Engineer: A tryptophan sits in a loop at the binding site of our target, an acetyltransferase from Actinomycetes. Facing it is a 91-residue minibinder.

The target sequence is: MDRITTERLVLRPFTPQDLDDLHDLHRRPDVTRYLLWDARTRDETAAALATRCRETRLAAEGDNLAIAVQLRATGGLIGEFNLHWLSAELGRAEIGFVQHPDHAGRGYATEAGRQVLRLAFETHGFHRVIGMCNGSNTSSMRLMERLGMRREAYFVQGEMLKGERADLAVYALLAEEWRGARPQVPAPGLPTARG

The starting binder is: MEKPLSSAEDIVDLVLRALKAVKKDVKYIQAQVLEETKDYVLLRVFIKYKNGAEKMYFLKVKKTPEMNYERLSSLPDEEFAKKVLKYAEQA

In silico complex, binder last:
């Protein structure tokens, strides 16, 4: 992926130099509370970072794009997004995210998430993007709502998370909904066959 | 006799039990429903191994009357896993 600069953020591929910042995020039990994995040691984070450094584009179904979210003011990593290509036939992807709690409440996740959705719909042409979270993860549900996503499903006890049954919320956004939520300049007429 | 189709929750339980029976040195296995249609359930599977290794992949699990806890629950673990995973395809 190409580097994306926003008002306050840089969205970019991970590099090996991200290890200290990523470990500061991944070692925290409050960060991993609703994630599929536990708080990580430094060695576990290094392995996870190595994978992220290889996940730099969506070339085929099954690919994951790992996106570092860097704060422009400090250069520090404040979170991450991913975009996972679920189905080429159906044009489906999944958006995922992990936010550093010390940077929450400042609109950074919304600012970054809009760019990831733009990448999904405008660069990669997906029809449908889903996001999912534990039904008790109200901050993630609010983020997906701020991104314009609709809650499409709520699976009562729809996941087993770290040995416990838990509810699962599923949000979705369609390409037409994405385009309808943005200002559009009318095209000067569609090209027609020239007779 | 026609059997009712299992819910997504039941399919998660069947798949997790099957994976626990065949995977070695696992600390834990997690699954999430990504999608449910009339024909299948798409699961994200995450495995943490005791040595610290992690693996994540996706399973498309066919919804079929044979995927039924009452039919399968009495089987020995290895046979249970073979029958459940017969209807699962890595996506």
């Amino acid at each position: 992926m190409d580097r994306i600069t926003t008002e306050r953020l840089v969205l970019r591929p991970f590099t090996p130099q991200d290890l200290d910042d990523l470990h500061d995020l991944h070692r925290r039990p409050d960060v991993t509370r609703y994630l599929l994995w536990d708080a990580r040691t430094r060695d576990e984070t290094a392995a996870a970072l190595a994978t992220r450094c290889r996940e730099t584009r969506l070339a085929a179904e099954g690919d994951n794009l790992a996106i570092a979210v860097q704060l422009r003011a400090t250069g520090g990593l404040i979170g991450e997004f991913n975009l996972h290509w679920l189905s080429a036939e159906l044009g489906r992807a999944e958006i995922g995210f992990v936010q550093h709690p010390d940077h929450a409440g400042r609109g950074y996740a919304t600012e970054a998430g809009r760019q990831v959705l733009r990448l999904a719909f405008e660069t990669h042409g997906f029809h449908r993007v889903i996001g999912m979270c534990n039904g008790s993860n109200t901050s993630s549900m609010r983020l997906m709502e701020r991104l314009g996503m609709r809650r499409e499903a709520y699976f009562v006890q729809g996941e087993m998370l770290k040995g416990e049954r838990a509810d699962l919320a599923v949000y979705a956004l369609l390409a037409e909904e994405w385009r309808g939520a943005r200002p559009q300049v009318p095209a000067p007429g569609l090209p027609t066959a020239r007779g | 006799m026609e059997k009712p189709l299992s819910s997504a929750e039941d399919i998660v339980d069947l798949v997790l039990r099957a994976l626990k029976a065949v995977k070695k040195d696992v600390k834990y296995i997690q699954a999430q429903v990504l999608e449910e249609t009339k024909d299948y359930v798409l699961l994200r599977v995450f495995i943490k191994y005791k040595n610290g290794a992690e693996k994540m992949y996706f399973l498309k699990v066919k919804k079929t009357p044979e995927m039924n806890y009452e039919r399968l629950s009495s089987l020995p673990d290895e046979e249970f896993a073979k029958k459940v995973l017969k209807y699962a395809e890595q996506a």

Analyst: Every structure and outcome here is computed, so the verdicts describe predicted interface quality with no experiment behind them. Each round mutates the parent, meaning the best binder so far.

Engineer: Round one makes Gln30 to Val and Gln32 to Tyr in the binder's first strand. Gln30 hydrogen-bonds to the backbone of target Lys162, while Gln32 lies against target Leu36 and Met132 and hydrogen-bonds to Glu159. Is this a better binder?

Analyst: No, it is predicted to be far poorer. It has no reliable placement on the target, so its contacts are unknown. Losing the glutamines' hydrogen bonds may matter, but the two mutations cannot be separated.

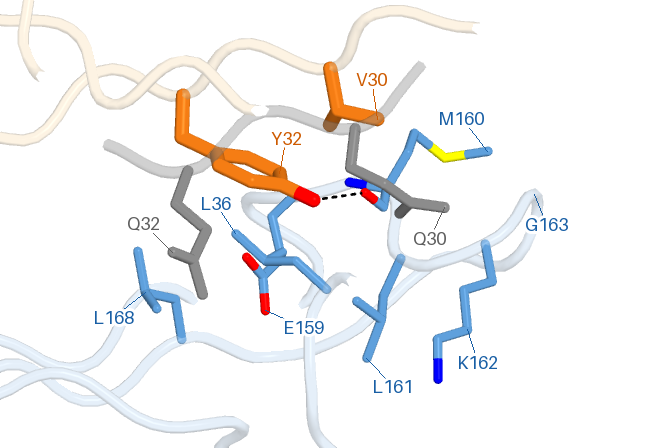
Binder Gln30 to Val and Gln32 to Tyr, with old side chains gray, new ones orange, and target residues including Leu36, Glu159 and Lys162 blue. Here and below, any dashes link polar atoms that lie close in one sampled model; the text follows the consensus of the predictions, so the two can differ.

Engineer: Round two pairs Ala31 to His with Glu54 to Trp. Ala31 grazes target Glu159, and Glu54, on the third strand, forms a salt bridge with target Arg40. I only have budget for improvements. Does this qualify?

Analyst: It doesn't; predicted binding falls sharply. No dependable complex emerges. Either the added bulk or the lost charge pair could be responsible.

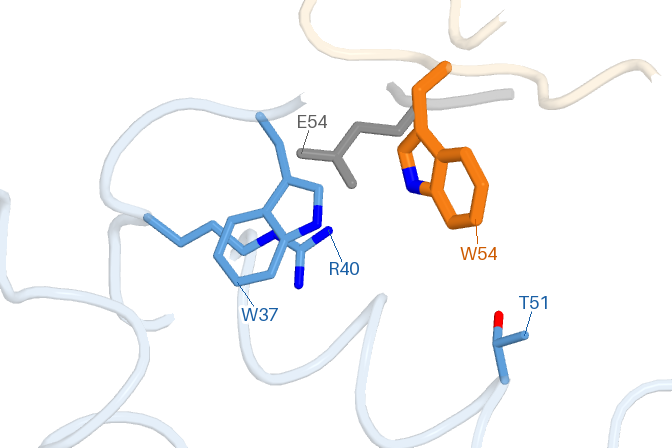
Binder Glu54 to Trp, laid onto the parent's pose, beside target Trp37, Arg40 and Thr51.

Engineer: Round three combines Gln30 to Arg and Glu54 to Phe, replacing the partners of target Lys162 and Arg40. Does that compromise recognition?

Analyst: Yes, predicted recognition suffers badly, and the binder's position is uncertain. Arginine may be too long for its spot, and phenylalanine cannot form a salt bridge, but neither is tested alone.

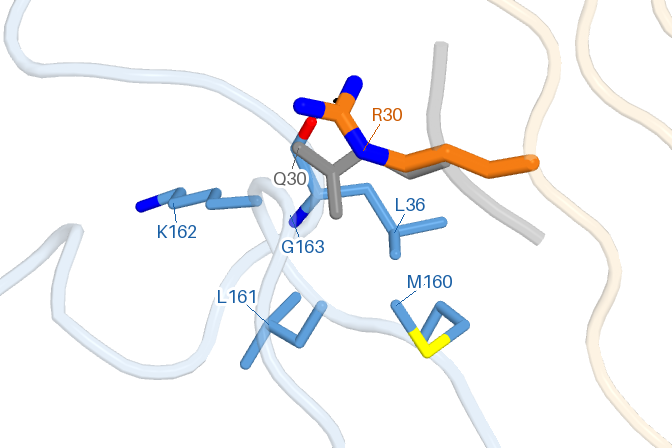
Binder Gln30 to Arg near target Leu36, Met160 and Lys162.

Engineer: Round four makes Glu35 to Arg and Phe46 to Tyr. Glu35 pairs with target Arg92, and Phe46, on the second strand, rests against target Leu36 and Trp37. Does this beat the parent?

Analyst: No, it is modelled as a much poorer binder, with no trustworthy arrangement. Arginine might repel target Arg92, and tyrosine's hydroxyl might sit badly against a nonpolar patch.

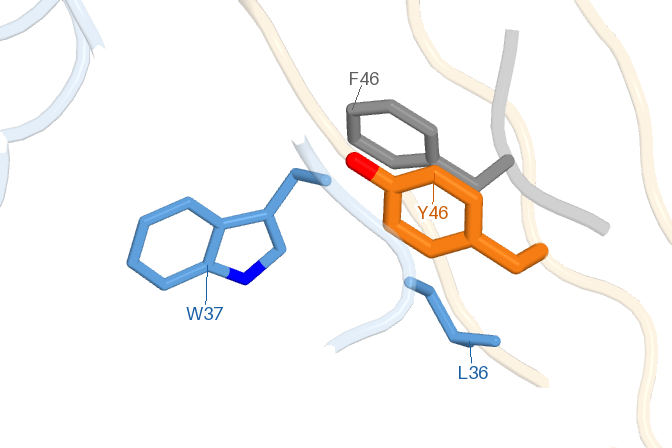
Binder Phe46 to Tyr beside target Leu36 and Trp37.

Engineer: Round five makes Asp13 to Gln and Tyr28 to Asn. Asp13, in the first helix, only just reaches target Arg165. Tyr28 leans on target Asp38 and hydrogen-bonds to its backbone and side chain. Does this earn a place?

Analyst: It doesn't; expected binding goes down. The new contacts cannot be read reliably, though asparagine is plausibly too short to replace tyrosine's ring and hydroxyl.

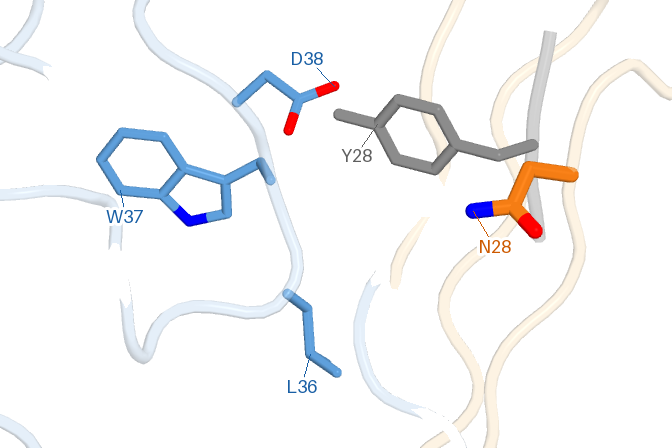
Binder Tyr28 to Asn beside target Leu36, Trp37 and Asp38.

Engineer: Round six pairs Gln32 to Met with Lys48 to Asn. Gln32 hydrogen-bonds to target Glu159, and Lys48 forms a salt bridge with target Glu44. Is recognition harmed?

Analyst: Yes, severely, according to the prediction, which finds no convincing fit. Each mutation removes a partner for an acidic target residue, so either could contribute.

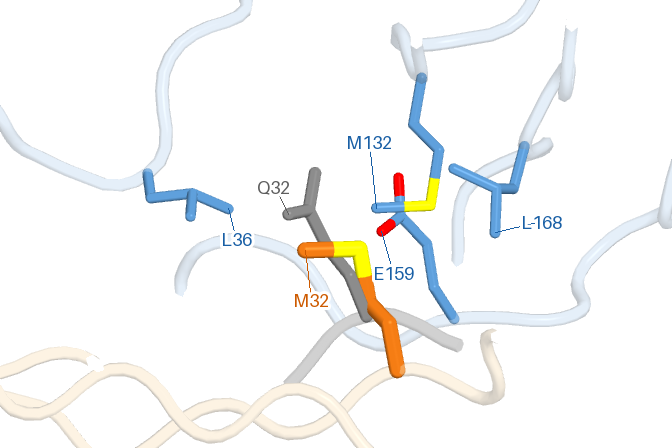
Binder Gln32 to Met among target Leu36, Met132, Glu159 and Leu168.

Engineer: Round seven makes Ala31 to Ser and Tyr40 to Ser. Ala31 brushes target Glu159, and Tyr40 has no consistent contact with the target. Is this version better?

Analyst: No, the two are predicted to be on par, so the parent stays. Ser31 forms a backbone-to-backbone hydrogen bond with target Met160, and binder Val33 forms another with target Gly158. Ser40 remains unengaged. The contacts don't explain why these extra bonds bring no gain.

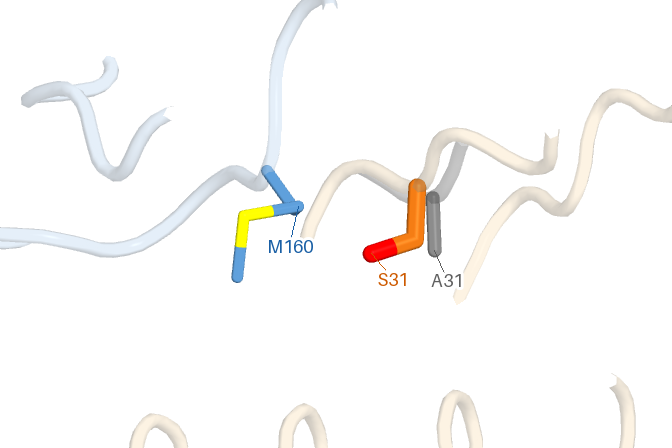
Binder Ala31 to Ser beside target Met160.

Engineer: Round eight makes Gln32 to Met alone, where glutamine touches target Leu36, Met132 and Glu159. Does it qualify as an improvement?

Analyst: It doesn't; computed binding drops steeply, and no clear docking remains. This mutation is therefore damaging even with binder Lys48 intact. Methionine is similar in size but lacks the amide, which suggests that the hydrogen bond to target Glu159 matters.

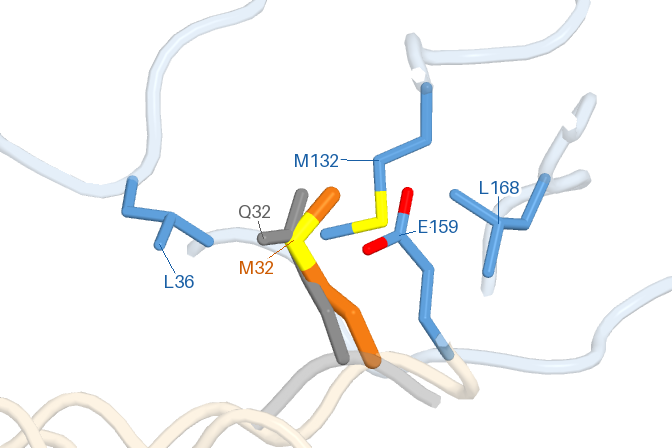
Binder Gln32 to Met with target Leu36, Met132, Glu159 and Leu168.

Engineer: Round nine makes Gln30 to Ser. The glutamine rests on target Lys162 and bonds to its backbone. Does this compromise recognition?

Analyst: No, predicted recognition improves greatly, and this becomes the parent. Ser30 hydrogen-bonds to the backbones of both target Leu36 and Lys162, and nestles against Leu36. Binder Lys27 gains a salt bridge with target Asp38, binder Tyr28 reaches target Lys162, and binder Ala31 pairs its backbone with target Met160. A short polar side chain probably lets the strand settle closer while linking two target loops. Valine lacks that hydroxyl, and arginine is much longer.

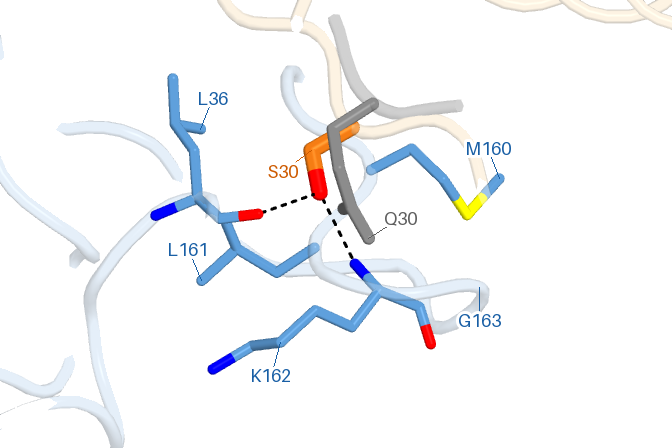
Binder Gln30 to Ser near target Leu36, Met160 and Lys162.

Engineer: Round ten makes Val33 to Leu and Lys48 to His. Val33 touches target Phe155, and Lys48 now forms salt bridges with target Asp38 and Glu44. Is this better than the new parent?

Analyst: No, it is predicted to bind far more poorly. Leu33 keeps target Phe155 and adds a backbone bond to Gly158, but His48 hardly reaches target Glu44. Despite some new packing elsewhere, binder Lys27 and Tyr28 also lose polar contacts with target Asp38. The shorter, mostly neutral histidine may unsettle this charged cluster, though leucine could share the blame.

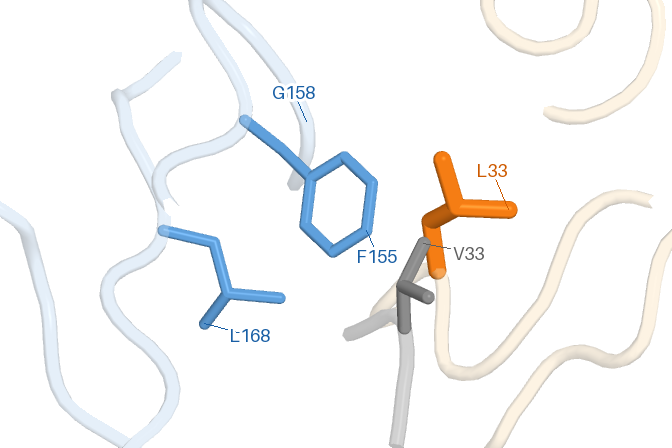
Binder Val33 to Leu beside target Phe155, Gly158 and Leu168.

Engineer: Round eleven makes Glu36 to Phe and Arg44 to Met. Binder Glu36 touches target Phe155, while binder Arg44 lies along target Leu36 and pairs with Glu94. Is this worth the budget?

Analyst: It isn't; predicted binding is flat. Both replacements keep the packing, the salt bridge disappears, and binder Phe58 picks up target Leu86. The bridge may be dispensable, or other changes may offset its loss.

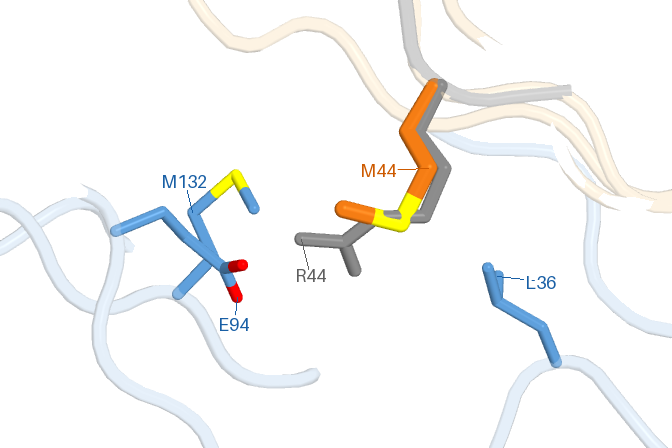
Binder Arg44 to Met near target Leu36, Glu94 and Met132.

Engineer: Round twelve makes Phe58 to Pro in the third strand, where the ring rests on target His84. Does recognition suffer?

Analyst: No, modelled recognition is essentially unaffected. Pro58 makes no lasting target contact, and binder Gln32 loses its packing against target Glu159. Proline often disrupts strands, so this tolerance suggests that the interface depends little on this position.

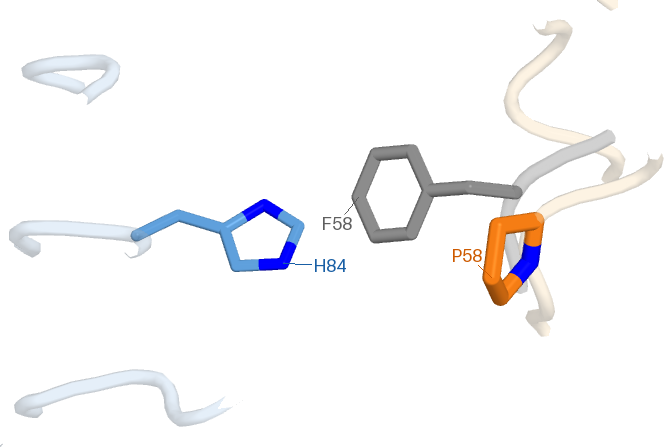
Binder Phe58 to Pro beside target His84.

Engineer: Round thirteen makes Phe58 to Leu, again opposite target His84. Is that a better binder?

Analyst: No, it is predicted to be level with the parent. Leucine only skims target His84, supporting the inference that this contact is peripheral. The parent still carries only Gln30 to Ser.

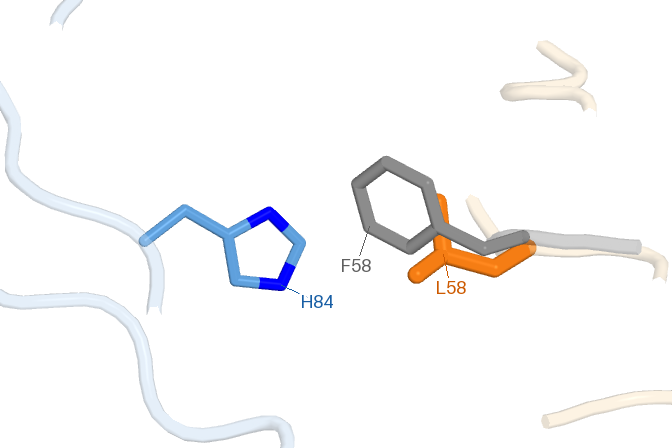
Binder Phe58 to Leu beside target His84.

Engineer: Round fourteen makes Val12 to Ile and Leu16 to Tyr in the first helix. Val12 grazes target Gly158, and Leu16 sits against target Met160. Does this pair qualify?

Analyst: It qualifies; predicted binding goes up, and both mutations enter the parent. Ile12 presses against target Glu159, Tyr16 covers target Met160 and Gly163, and binder Ile29 gains a backbone hydrogen bond with that glycine. The larger side chains may fill space between the helix and the target, though neither can be credited alone.

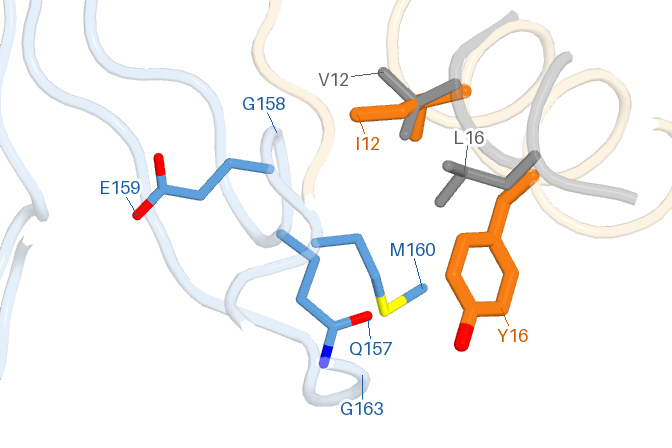
Binder Val12 to Ile and Leu16 to Tyr near target Gly158, Glu159, Met160 and Gly163.

Engineer: Round fifteen makes Gln32 to Tyr alone. In this parent, Gln32 touches target Leu36, Glu159 and Leu168 and hydrogen-bonds to Glu159. Is recognition compromised?

Analyst: Yes, it is predicted to weaken, so glutamine stays. Tyr32 keeps that packing and adds target Met132, but hydrogen-bonds to target Glu94 instead of Glu159. As with methionine, the likely lesson is that packing cannot replace this particular polar contact.

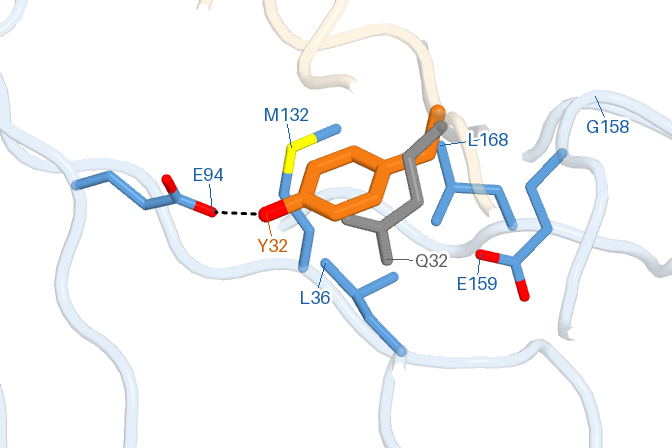
Binder Gln32 to Tyr among target Leu36, Glu94, Met132 and Glu159.

Engineer: Round sixteen makes Ile12 to Leu and Ala31 to Gly. Ile12 contacts target Glu159, and Ala31 shares a backbone hydrogen bond with target Met160. Does this beat the parent?

Analyst: Yes, it is the better binder in the prediction, and both mutations are kept. Gly31 preserves the backbone bond, Leu12 only brushes target Gly158 and Glu159, and binder Glu9 now rests on target Phe155. The helix may shift a little, but the contacts don't clearly explain the gain or assign it to either mutation.

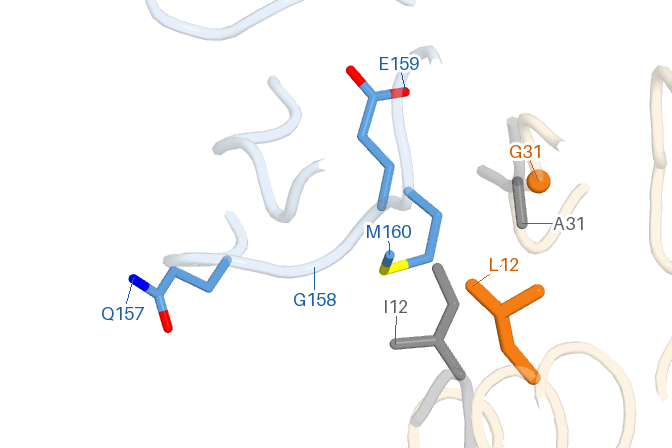
Binder Ile12 to Leu and Ala31 to Gly near target Gly158, Glu159 and Met160.

Engineer: Which design is best overall?

Analyst: That one, which is predicted to bind far better than the start, with a confidently modelled interface. Its net mutations are Val12 to Leu, Leu16 to Tyr, Gln30 to Ser and Ala31 to Gly.

Its sequence is: MEKPLSSAEDILDLVYRALKAVKKDVKYISGQVLEETKDYVLLRVFIKYKNGAEKMYFLKVKKTPEMNYERLSSLPDEEFAKKVLKYAEQA

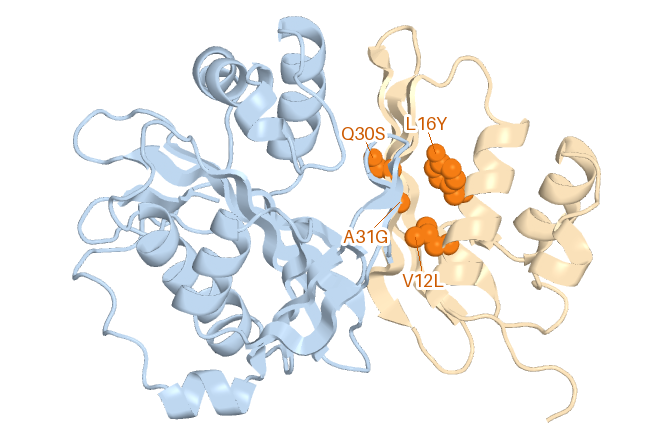
The whole final complex, with the target pale blue, the binder pale orange and side chains that differ from the start as orange spheres.

Engineer: What does this target want from a binder?

Analyst: The predictions favor a first strand whose backbone pairs with target Met160 and Gly163. The clearest preferences are a small, polar serine at binder position 30, linking target Leu36 and Lys162, and a glutamine at 32, bonding to target Glu159. Tyrosine at 16, leucine at 12 and glycine at 31 are also favored, though each arrives in a double mutation.

Around that core, the predictions support keeping aromatic binder Tyr28 and Phe46 against the loop bearing target Trp37. They also support complementary charges: binder Glu35 with target Arg92, binder Glu54 with target Arg40, and binder Lys48 with target Asp38 and Glu44. That evidence is less certain because it all comes from paired mutations. Binder positions 36, 40, 44 and 58 tolerate the substitutions tried. The changes to avoid are methionine or tyrosine at 32 and, more tentatively, bulky residues at 30 or 31 and anything that breaks those charge pairs.